# Fitting an antibody to a charged helical surface of uS9

A surface that mixes hydrocarbon with charge poses a double problem: a binder must cover the nonpolar side chains while leaving each nearby charge with either water or a partner. Our example is the small ribosomal subunit protein uS9 of Aster yellows witches'-broom phytoplasma, where helices and loops set leucine and isoleucine among glutamate, lysine and arginine. None of the binders here has been made or assayed, so all structures and binding effects are predictions.

The target sequence: MKKVNYFGTGRRKSSVARVILTNGTGKITINTRDFEKYLPLPATRLEMIQPLELTEKREVFDVSVNVNGGGLSAQAGAIRLGIARALIESIPELRAILKKSGLLTRDARCVERKKYGLKKARRAPQFSKR

The starting antibody Fv: VH: QVQLQESGPGLVKPSETLSLTCTVSGFSISLLASHWVRQAPGKGLEWLGVIYDSGITKYNTPFTSRLTISVDTSKNQFSLKLSSVTAADTAVYYCARPSLEYEEHWGQGTLVTVSS VL: EIVLTQSPDFQSVTPKEKVTITCRASQSIDFYLHWYQQKPDQSPKLLIKHASLLASGIPSRFSGSGSGTDFTLTINSLEAEDAATYYCQQSRSSPRTFGQGTKLEIK

The predicted pose of the binder on its target:
Amino acid sequence: MKKVNYFGTGRRKSSVARVILTNGTGKITINTRDFEKYLPLPATRLEMIQPLELTEKREVFDVSVNVNGGGLSAQAGAIRLGIARALIESIPELRAILKKSGLLTRDARCVERKKYGLKKARRAPQFSKR
Amino acid sequence: QVQLQESGPGLVKPSETLSLTCTVSGFSISLLASHWVRQAPGKGLEWLGVIYDSGITKYNTPFTSRLTISVDTSKNQFSLKLSSVTAADTAVYYCARPSLEYEEHWGQGTLVTVSS
Amino acid sequence: EIVLTQSPDFQSVTPKEKVTITCRASQSIDFYLHWYQQKPDQSPKLLIKHASLLASGIPSRFSGSGSGTDFTLTINSLEAEDAATYYCQQSRSSPRTFGQGTKLEIK
């Protein structure tokens, strides 16, 4: 079986993520490290993989990421966008699903505001509660 | 609106094959995965298996030799076949599919009774 | 295979009180824990995805927390319509598995 790579680039603030998807079993590597070690907070990992969970591709693709710039939260947003774009390269019909969920925009706060009603974009006191 | 509806015989004889079809409307079955779940009367939920839009299937361990899940994209349907049934296979069978915005769509369920 | 154990199996609760249901996984499932509500003669309904994310259309009195092996579903002010059986489900590894269920009754 021949391996096919799908590519996506995502940006968030000063973070740039270059994502490669290949058919596999769901292994995720960021800057050569396991993604659970690179992003130790579960909430950040969940944010990053939303495109894979929404399309049920979490167990279908292996993900390889090179990311630089910004903090881990911004990097997770950049990776999320890169994954969404790579998924569309693999299956163009997923664009409608990912666009409707706001996963093709650089501003993660717009996605949360649209999904959970009107809030200020994740105020700091709300984050400190979790 | 996405809707799922199970259909098939409600009575199946022991040792025969249980066959059900889930008809999907409002969304293409060629995207996203499709699941089967069952519930014996008075019992809990049991996941049976999944077929992904790639055609890959995964089955719950006790069913790997008896269960086949397939898809017919031209009819926007996916199906379940469970061979060599016994009374233990009597249950309500549900089809289910994920959706956008953290929703899942489930059929209403269909009772299949295995009896002579 | 990952076993999910819910507690309690059954609970009779007064309206307006806080209800807590727990789910314990036999091994770490990170955040891959989902909660379902099932009323008599109805299909299961997704309440919480990924341990803590409220599904579309679900009242804010429902909340979920936890990660790893220990998870909690909370109903902050129980209403009569919440009488149902609640199931946790994990999707970390195949096969997907459900907990045994927790039946809530009003009174």

Numbering runs sequentially along each chain, without an antibody scheme. Binder residues are marked heavy or light, and all others belong to the target. Each variant is built on, and compared with, the template, meaning the best design so far.

## The first heavy and light loops

If you make heavy L31F and light D30S in the starting binder, predicted binding goes down sharply. In the template, heavy L31 rests against target E93, while light D30 forms a salt bridge with R45 close to the like charge of E36. The variant cannot be placed reliably on the target. A bulkier side chain or a lost salt bridge could be responsible, but we have no new contacts to judge by.

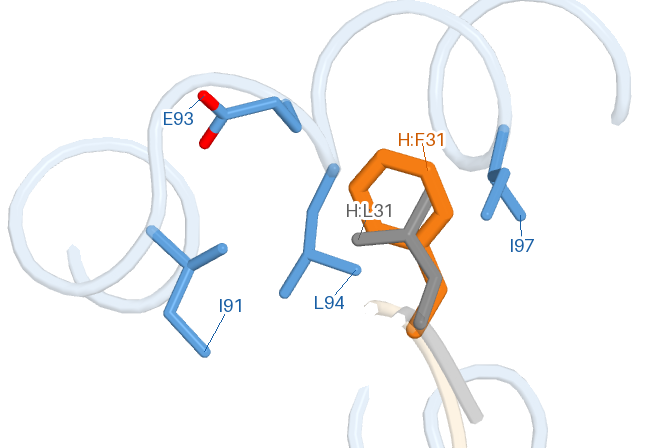
Heavy L31F beside target I91, E93, L94 and I97, with the old side chain gray, the new one orange and the target's residues blue. Dashes in these pictures mark polar contacts in a single prediction; the text goes by what most predictions agree on, which may be fewer bonds.

With light F31M and light Y32E, modelled binding suffers. Light F31 ordinarily covers target P42, R45, L46 and I49, and light Y32 touches I49 and hydrogen-bonds to R58. No dependable complex emerges for the variant. A flexible methionine and a charged glutamate are plausibly poor replacements for two rings lying against a helix.

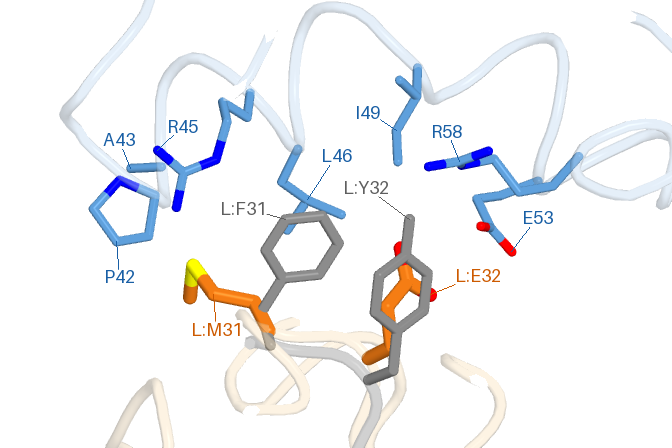
Light F31M and Y32E near target P42, R45, L46, I49, E53 and R58.

By the model's reckoning, the variant with heavy A33R and light S94Y binds about as well as the template. Where heavy A33 simply touches target E56, arginine adds hydrogen bonds there and salt bridges to E56 and E59. Light 94 only grazes E59 with either side chain. Meanwhile E59 gains light R96 as a partner and loses heavy K58. New charge pairs may barely repay the cost of shedding water, and neither substitution is kept.

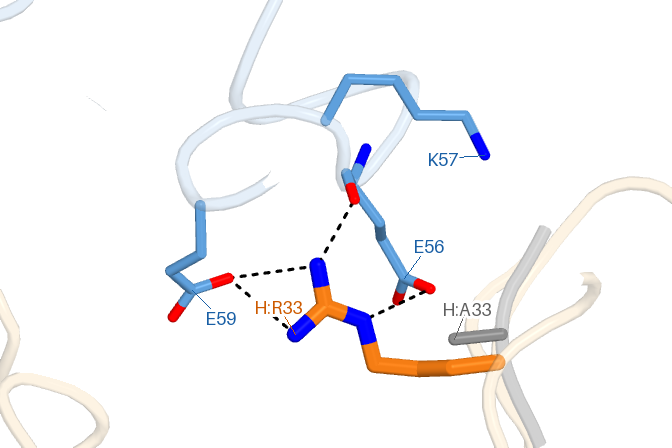
Heavy A33R beside target E56, K57 and E59.

The predicted outcome of heavy L31F with light S91I is a large loss of engagement. Heavy L31 starts against target E93, and light S91 hardly reaches E59; where their replacements sit is uncertain. Phenylalanine at heavy 31 has now fared badly with different partners, which casts suspicion on its bulk without isolating it.

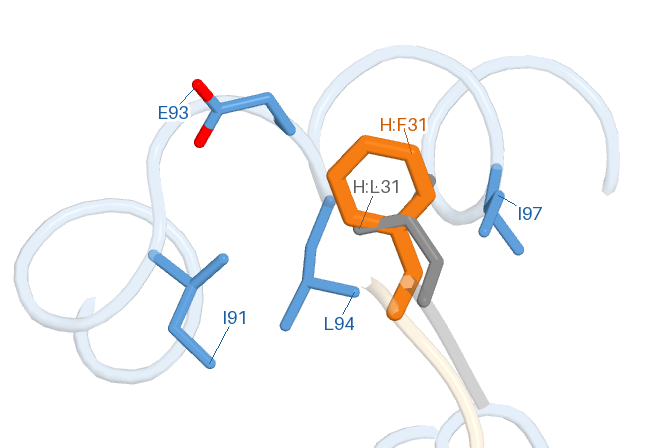
Heavy L31F among target I91, E93, L94 and I97.

## The heavy chain at the center of the site

In our computational screen, heavy Y52F with heavy L100E is predicted to strengthen binding greatly. Without its hydroxyl, heavy 52 trades a hydrogen bond to target E59 for packing against E59 and V60. Heavy 100 gives up contact with L54 and I97 but stays against K100, now in a salt bridge. Heavy Y102 also settles onto E53 and L54. Both exchanges make chemical sense, a nonpolar ring by a valine and an acid by a lysine, although we cannot divide the credit. This variant becomes the template.

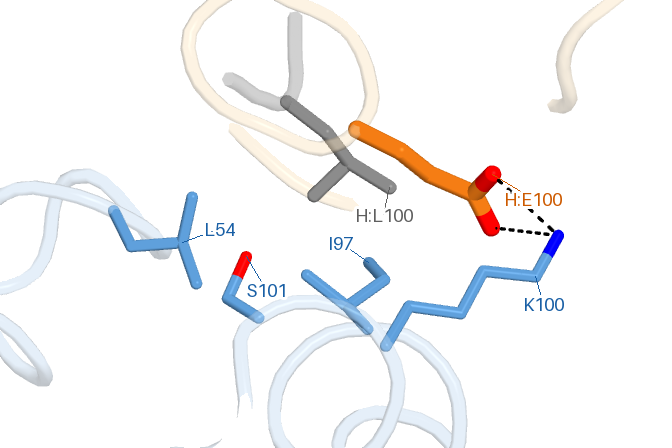
Heavy L100E near target L54, I97, K100 and S101.

When you put heavy P98N and heavy Y102N into the binder, computed affinity rises. Proline at heavy 98 can only lean on target E56, whereas asparagine hydrogen-bonds to it. At heavy 102, the shorter side chain leaves Q50 and E53, stays against L54 and hydrogen-bonds to its backbone. The binder shifts: heavy L31 reaches L94, the heavy A33 backbone bonds to E56, and heavy E100 exchanges its K100 salt bridge for contact with I97. The new hydrogen bonds may outweigh the losses. Both substitutions are carried forward.

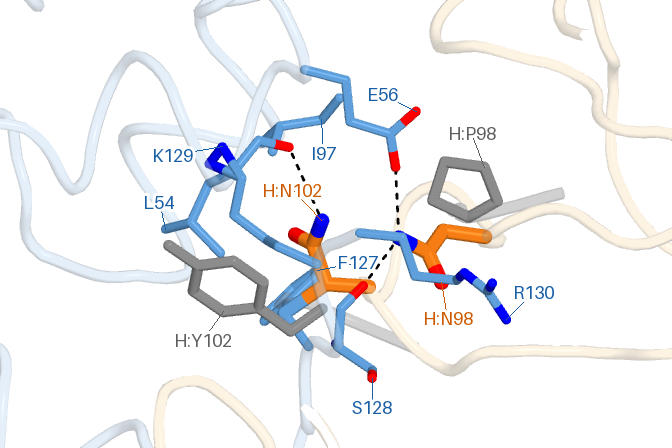
Heavy P98N and Y102N with target residues including L54, E56 and I97.

Make heavy L32H and heavy E104Q in this template, and predicted binding drops steeply. Heavy L32 spans target T55, E56 and I97, but histidine engages only E56, albeit with a hydrogen bond. The binder moves, and heavy K58 loses its bond to the E59 backbone. Heavy 104 has no lasting target contact in either form, so lost leucine packing is the more direct explanation, though an indirect effect of the charge change remains possible.

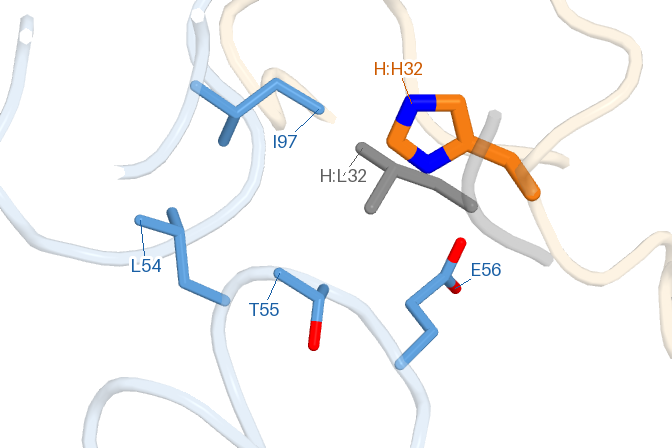
Heavy L32H beside target L54, T55, E56 and I97.

## Light CDR1 and the helix beneath it

As for heavy L31V with light Y32D, modelled binding suffers. Valine preserves the heavy chain's contacts with target E93 and L94. Aspartate at light 32 turns the hydrogen bond with R58 into a salt bridge, but abandons I49 and brings a negative charge near E53. Elsewhere, the heavy N102 bond to L54 and the light R96 bridge to E59 disappear. The likely lesson is that a new charge must suit all of its neighbors.

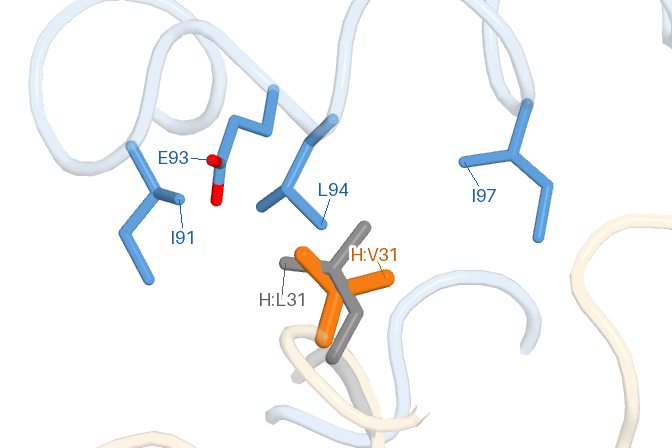
Heavy L31V near target I91, E93, L94 and I97.

The model rates the variant with heavy K58R and light F31R a much weaker binder than the template. Arginine at heavy 58 bonds to the backbone of target G24 and E59 but lacks lysine's salt bridge to E59. At light 31, arginine retains only P42 from the ring's broad footprint, perhaps because nearby R45 repels it. The binder shifts, and light H50 parts from E53.

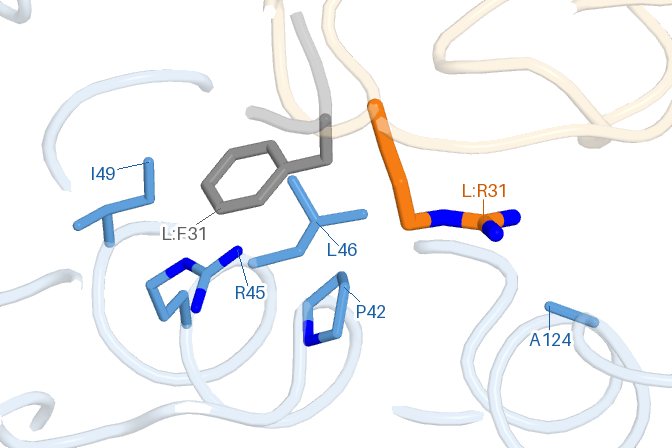
Light F31R with target P42, R45, L46, I49 and A124.

For heavy E101Y with light F31D, the computed outcome is a large loss. The template's heavy E101 pairs with target K100, and its light F31 covers the patch around L46 and I49. The variant has no trustworthy placement, but tyrosine cannot form that salt bridge and aspartate offers little nonpolar surface. Either charge at light 31 has now accompanied a loss, as has methionine, which suggests that the ring matters.

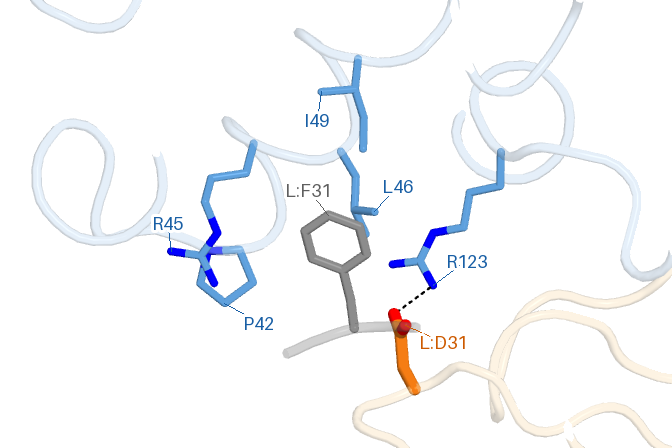
Light F31D with target P42, R45, L46, I49 and R123.

In the screen, heavy S99D with light Y32F is predicted to strengthen binding. Heavy 99 makes no persistent target contact before or after. Light 32 loses its hydrogen bond to target R58, and the ring now lies against I49, E53 and R58. As the binder resettles, the backbones of light S91 and light R92 form hydrogen bonds to R58, which may make the hydroxyl dispensable. We cannot exclude a contribution from the aspartate, and both substitutions enter the template.

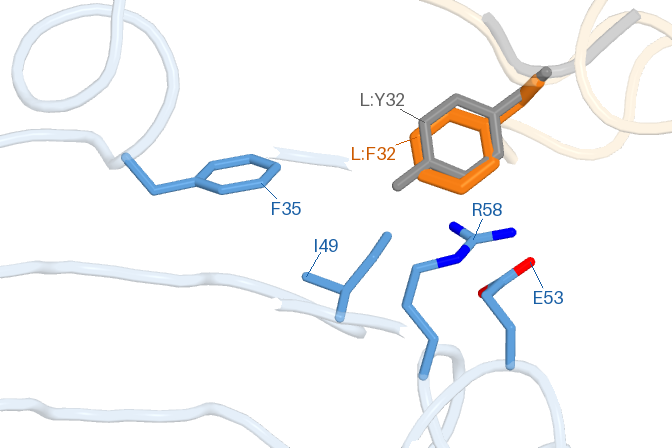
Light Y32F among target F35, I49, E53 and R58.

When you introduce heavy E100L and light F32W, expected affinity holds about level. Heavy E100 sits against target I97, which the restored leucine only brushes. Tryptophan at light 32 keeps I49 and R58 covered and hydrogen-bonds to E53. Unless opposing effects cancel, a larger ring is tolerated here and the acid at heavy 100 is not essential. The template stays as it is.

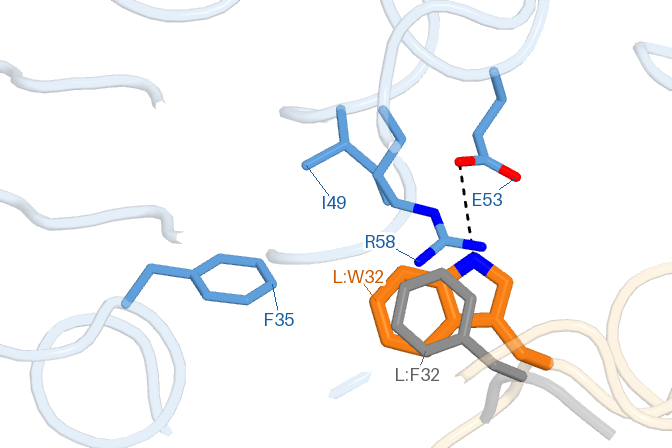
Light F32W among target F35, I49, E53 and R58.

## The CDR3 loops and their neighbors

If you make heavy E101W and light S91E, predicted binding goes far down. Heavy 101 loses its salt bridge to target K100, and the tryptophan merely skims E59 and A124. Light 91 exchanges its backbone bond to R58 for a salt bridge with K57 and contact with target I91. The binder is displaced, pulling heavy F52 and heavy I56 off V60. The new charge pair apparently cannot compensate.

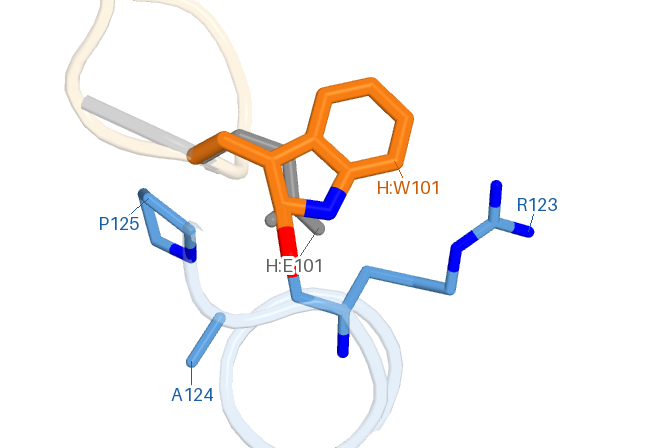
Heavy E101W near target R123, A124 and P125, with the old binder laid onto the new pose.

On the matter of heavy L31R and light S91Y, computed binding suffers. Light 91 keeps its backbone bond to target R58. Arginine at heavy 31, however, leaves E93 and L94 and scarcely meets I91. Heavy L32 and heavy E100 also lose I97, and light H50 loses its hydrogen bond to E53. A long, charged side chain seems ill suited to the leucine's place.

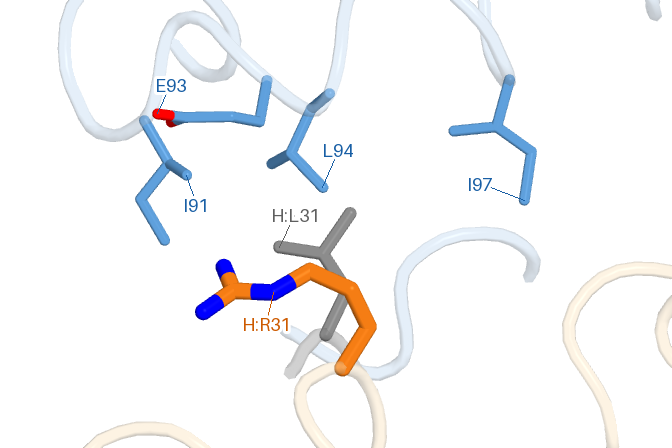
Heavy L31R near target I91, E93, L94 and I97.

By the model's estimate, the variant with heavy L31F and light F32L binds far more weakly than the template. The original side chains lie against target E93 and L94, and against I49, E53 and R58, respectively. The new arrangement is too uncertain to read. Phenylalanine at heavy 31 is again a suspect, so we learn little about leucine at light 32 alone.

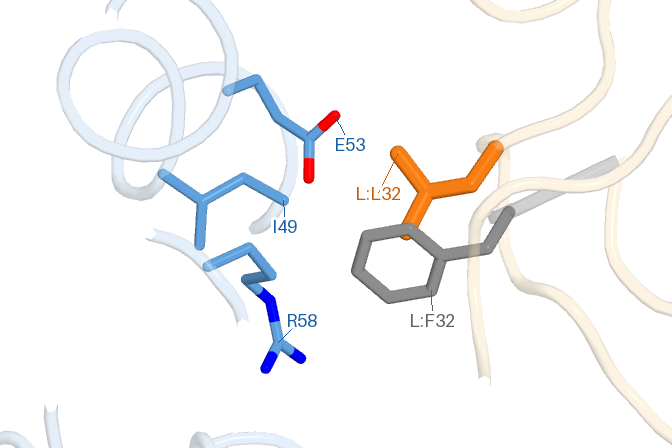
Light F32L beside target I49, E53 and R58.

The modelled result of heavy I56S with light H50E is a large loss of engagement. Heavy I56 normally covers target V60, while light H50 touches L46 and hydrogen-bonds to E53. No reliable structure shows what follows, but serine probably sacrifices nonpolar contact, and glutamate would be expected to repel E53.

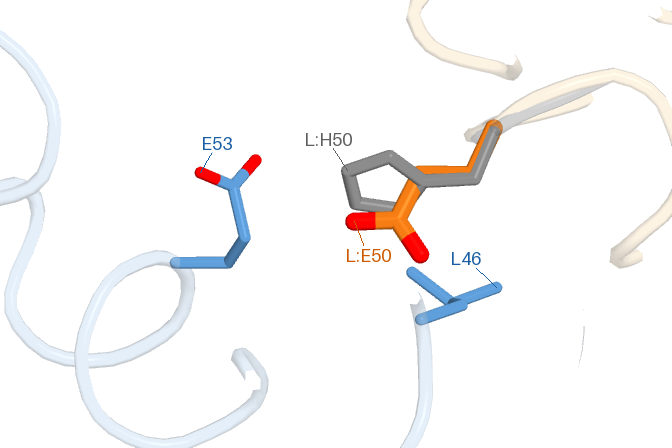
Light H50E near target L46 and E53, with the variant laid onto the earlier design's pose.

## The whole interface

The best design carries heavy Y52F, P98N, S99D, L100E and Y102N together with light Y32F. It is predicted to bind far better than the starting antibody, and its interface is modelled with confidence.

Its sequence: VH: QVQLQESGPGLVKPSETLSLTCTVSGFSISLLASHWVRQAPGKGLEWLGVIFDSGITKYNTPFTSRLTISVDTSKNQFSLKLSSVTAADTAVYYCARNDEENEEHWGQGTLVTVSS VL: EIVLTQSPDFQSVTPKEKVTITCRASQSIDFFLHWYQQKPDQSPKLLIKHASLLASGIPSRFSGSGSGTDFTLTINSLEAEDAATYYCQQSRSSPRTFGQGTKLEIK

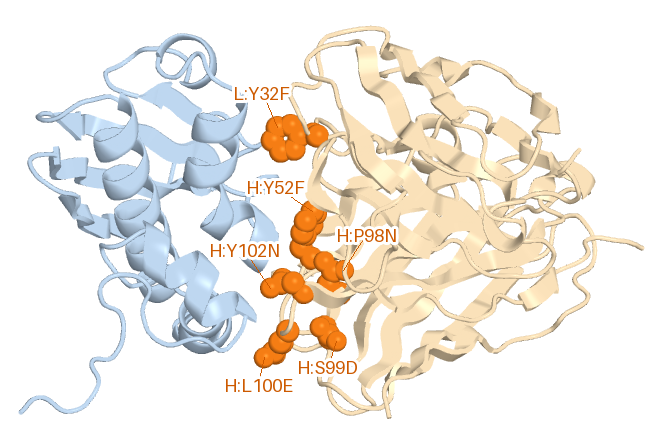
The final complex, with the target pale blue, the binder pale orange and the side chains that differ from the start as orange spheres.

What does this target want? Because substitutions come in pairs, preferences at single positions remain inferences. On the light chain, the predictions favor aromatic rings along the target helix: phenylalanine at light 31 over L46 and I49, and phenylalanine or perhaps tryptophan at light 32 against I49 and R58. Light H50 supplies a hydrogen bond to E53, while light D30, light R92 and light R96 pair with R45, E36 and E59.

On the heavy chain, they favor leucines at 31 and 32, facing target L94 and I97, and nonpolar side chains at heavy 52 and 56 over V60. Small amides at heavy 98 and 102 serve E56 and the L54 backbone, and acids at heavy 53 and 101 meet K57 and K100. Heavy 100 appears more permissive.

The predictions argue against phenylalanine or arginine at heavy 31, charges in place of the rings at light 31 and 32, acids beside target E53, and aromatic replacements for heavy E101. Across this site, they favor adding polar contacts where the nonpolar packing around them can largely be kept.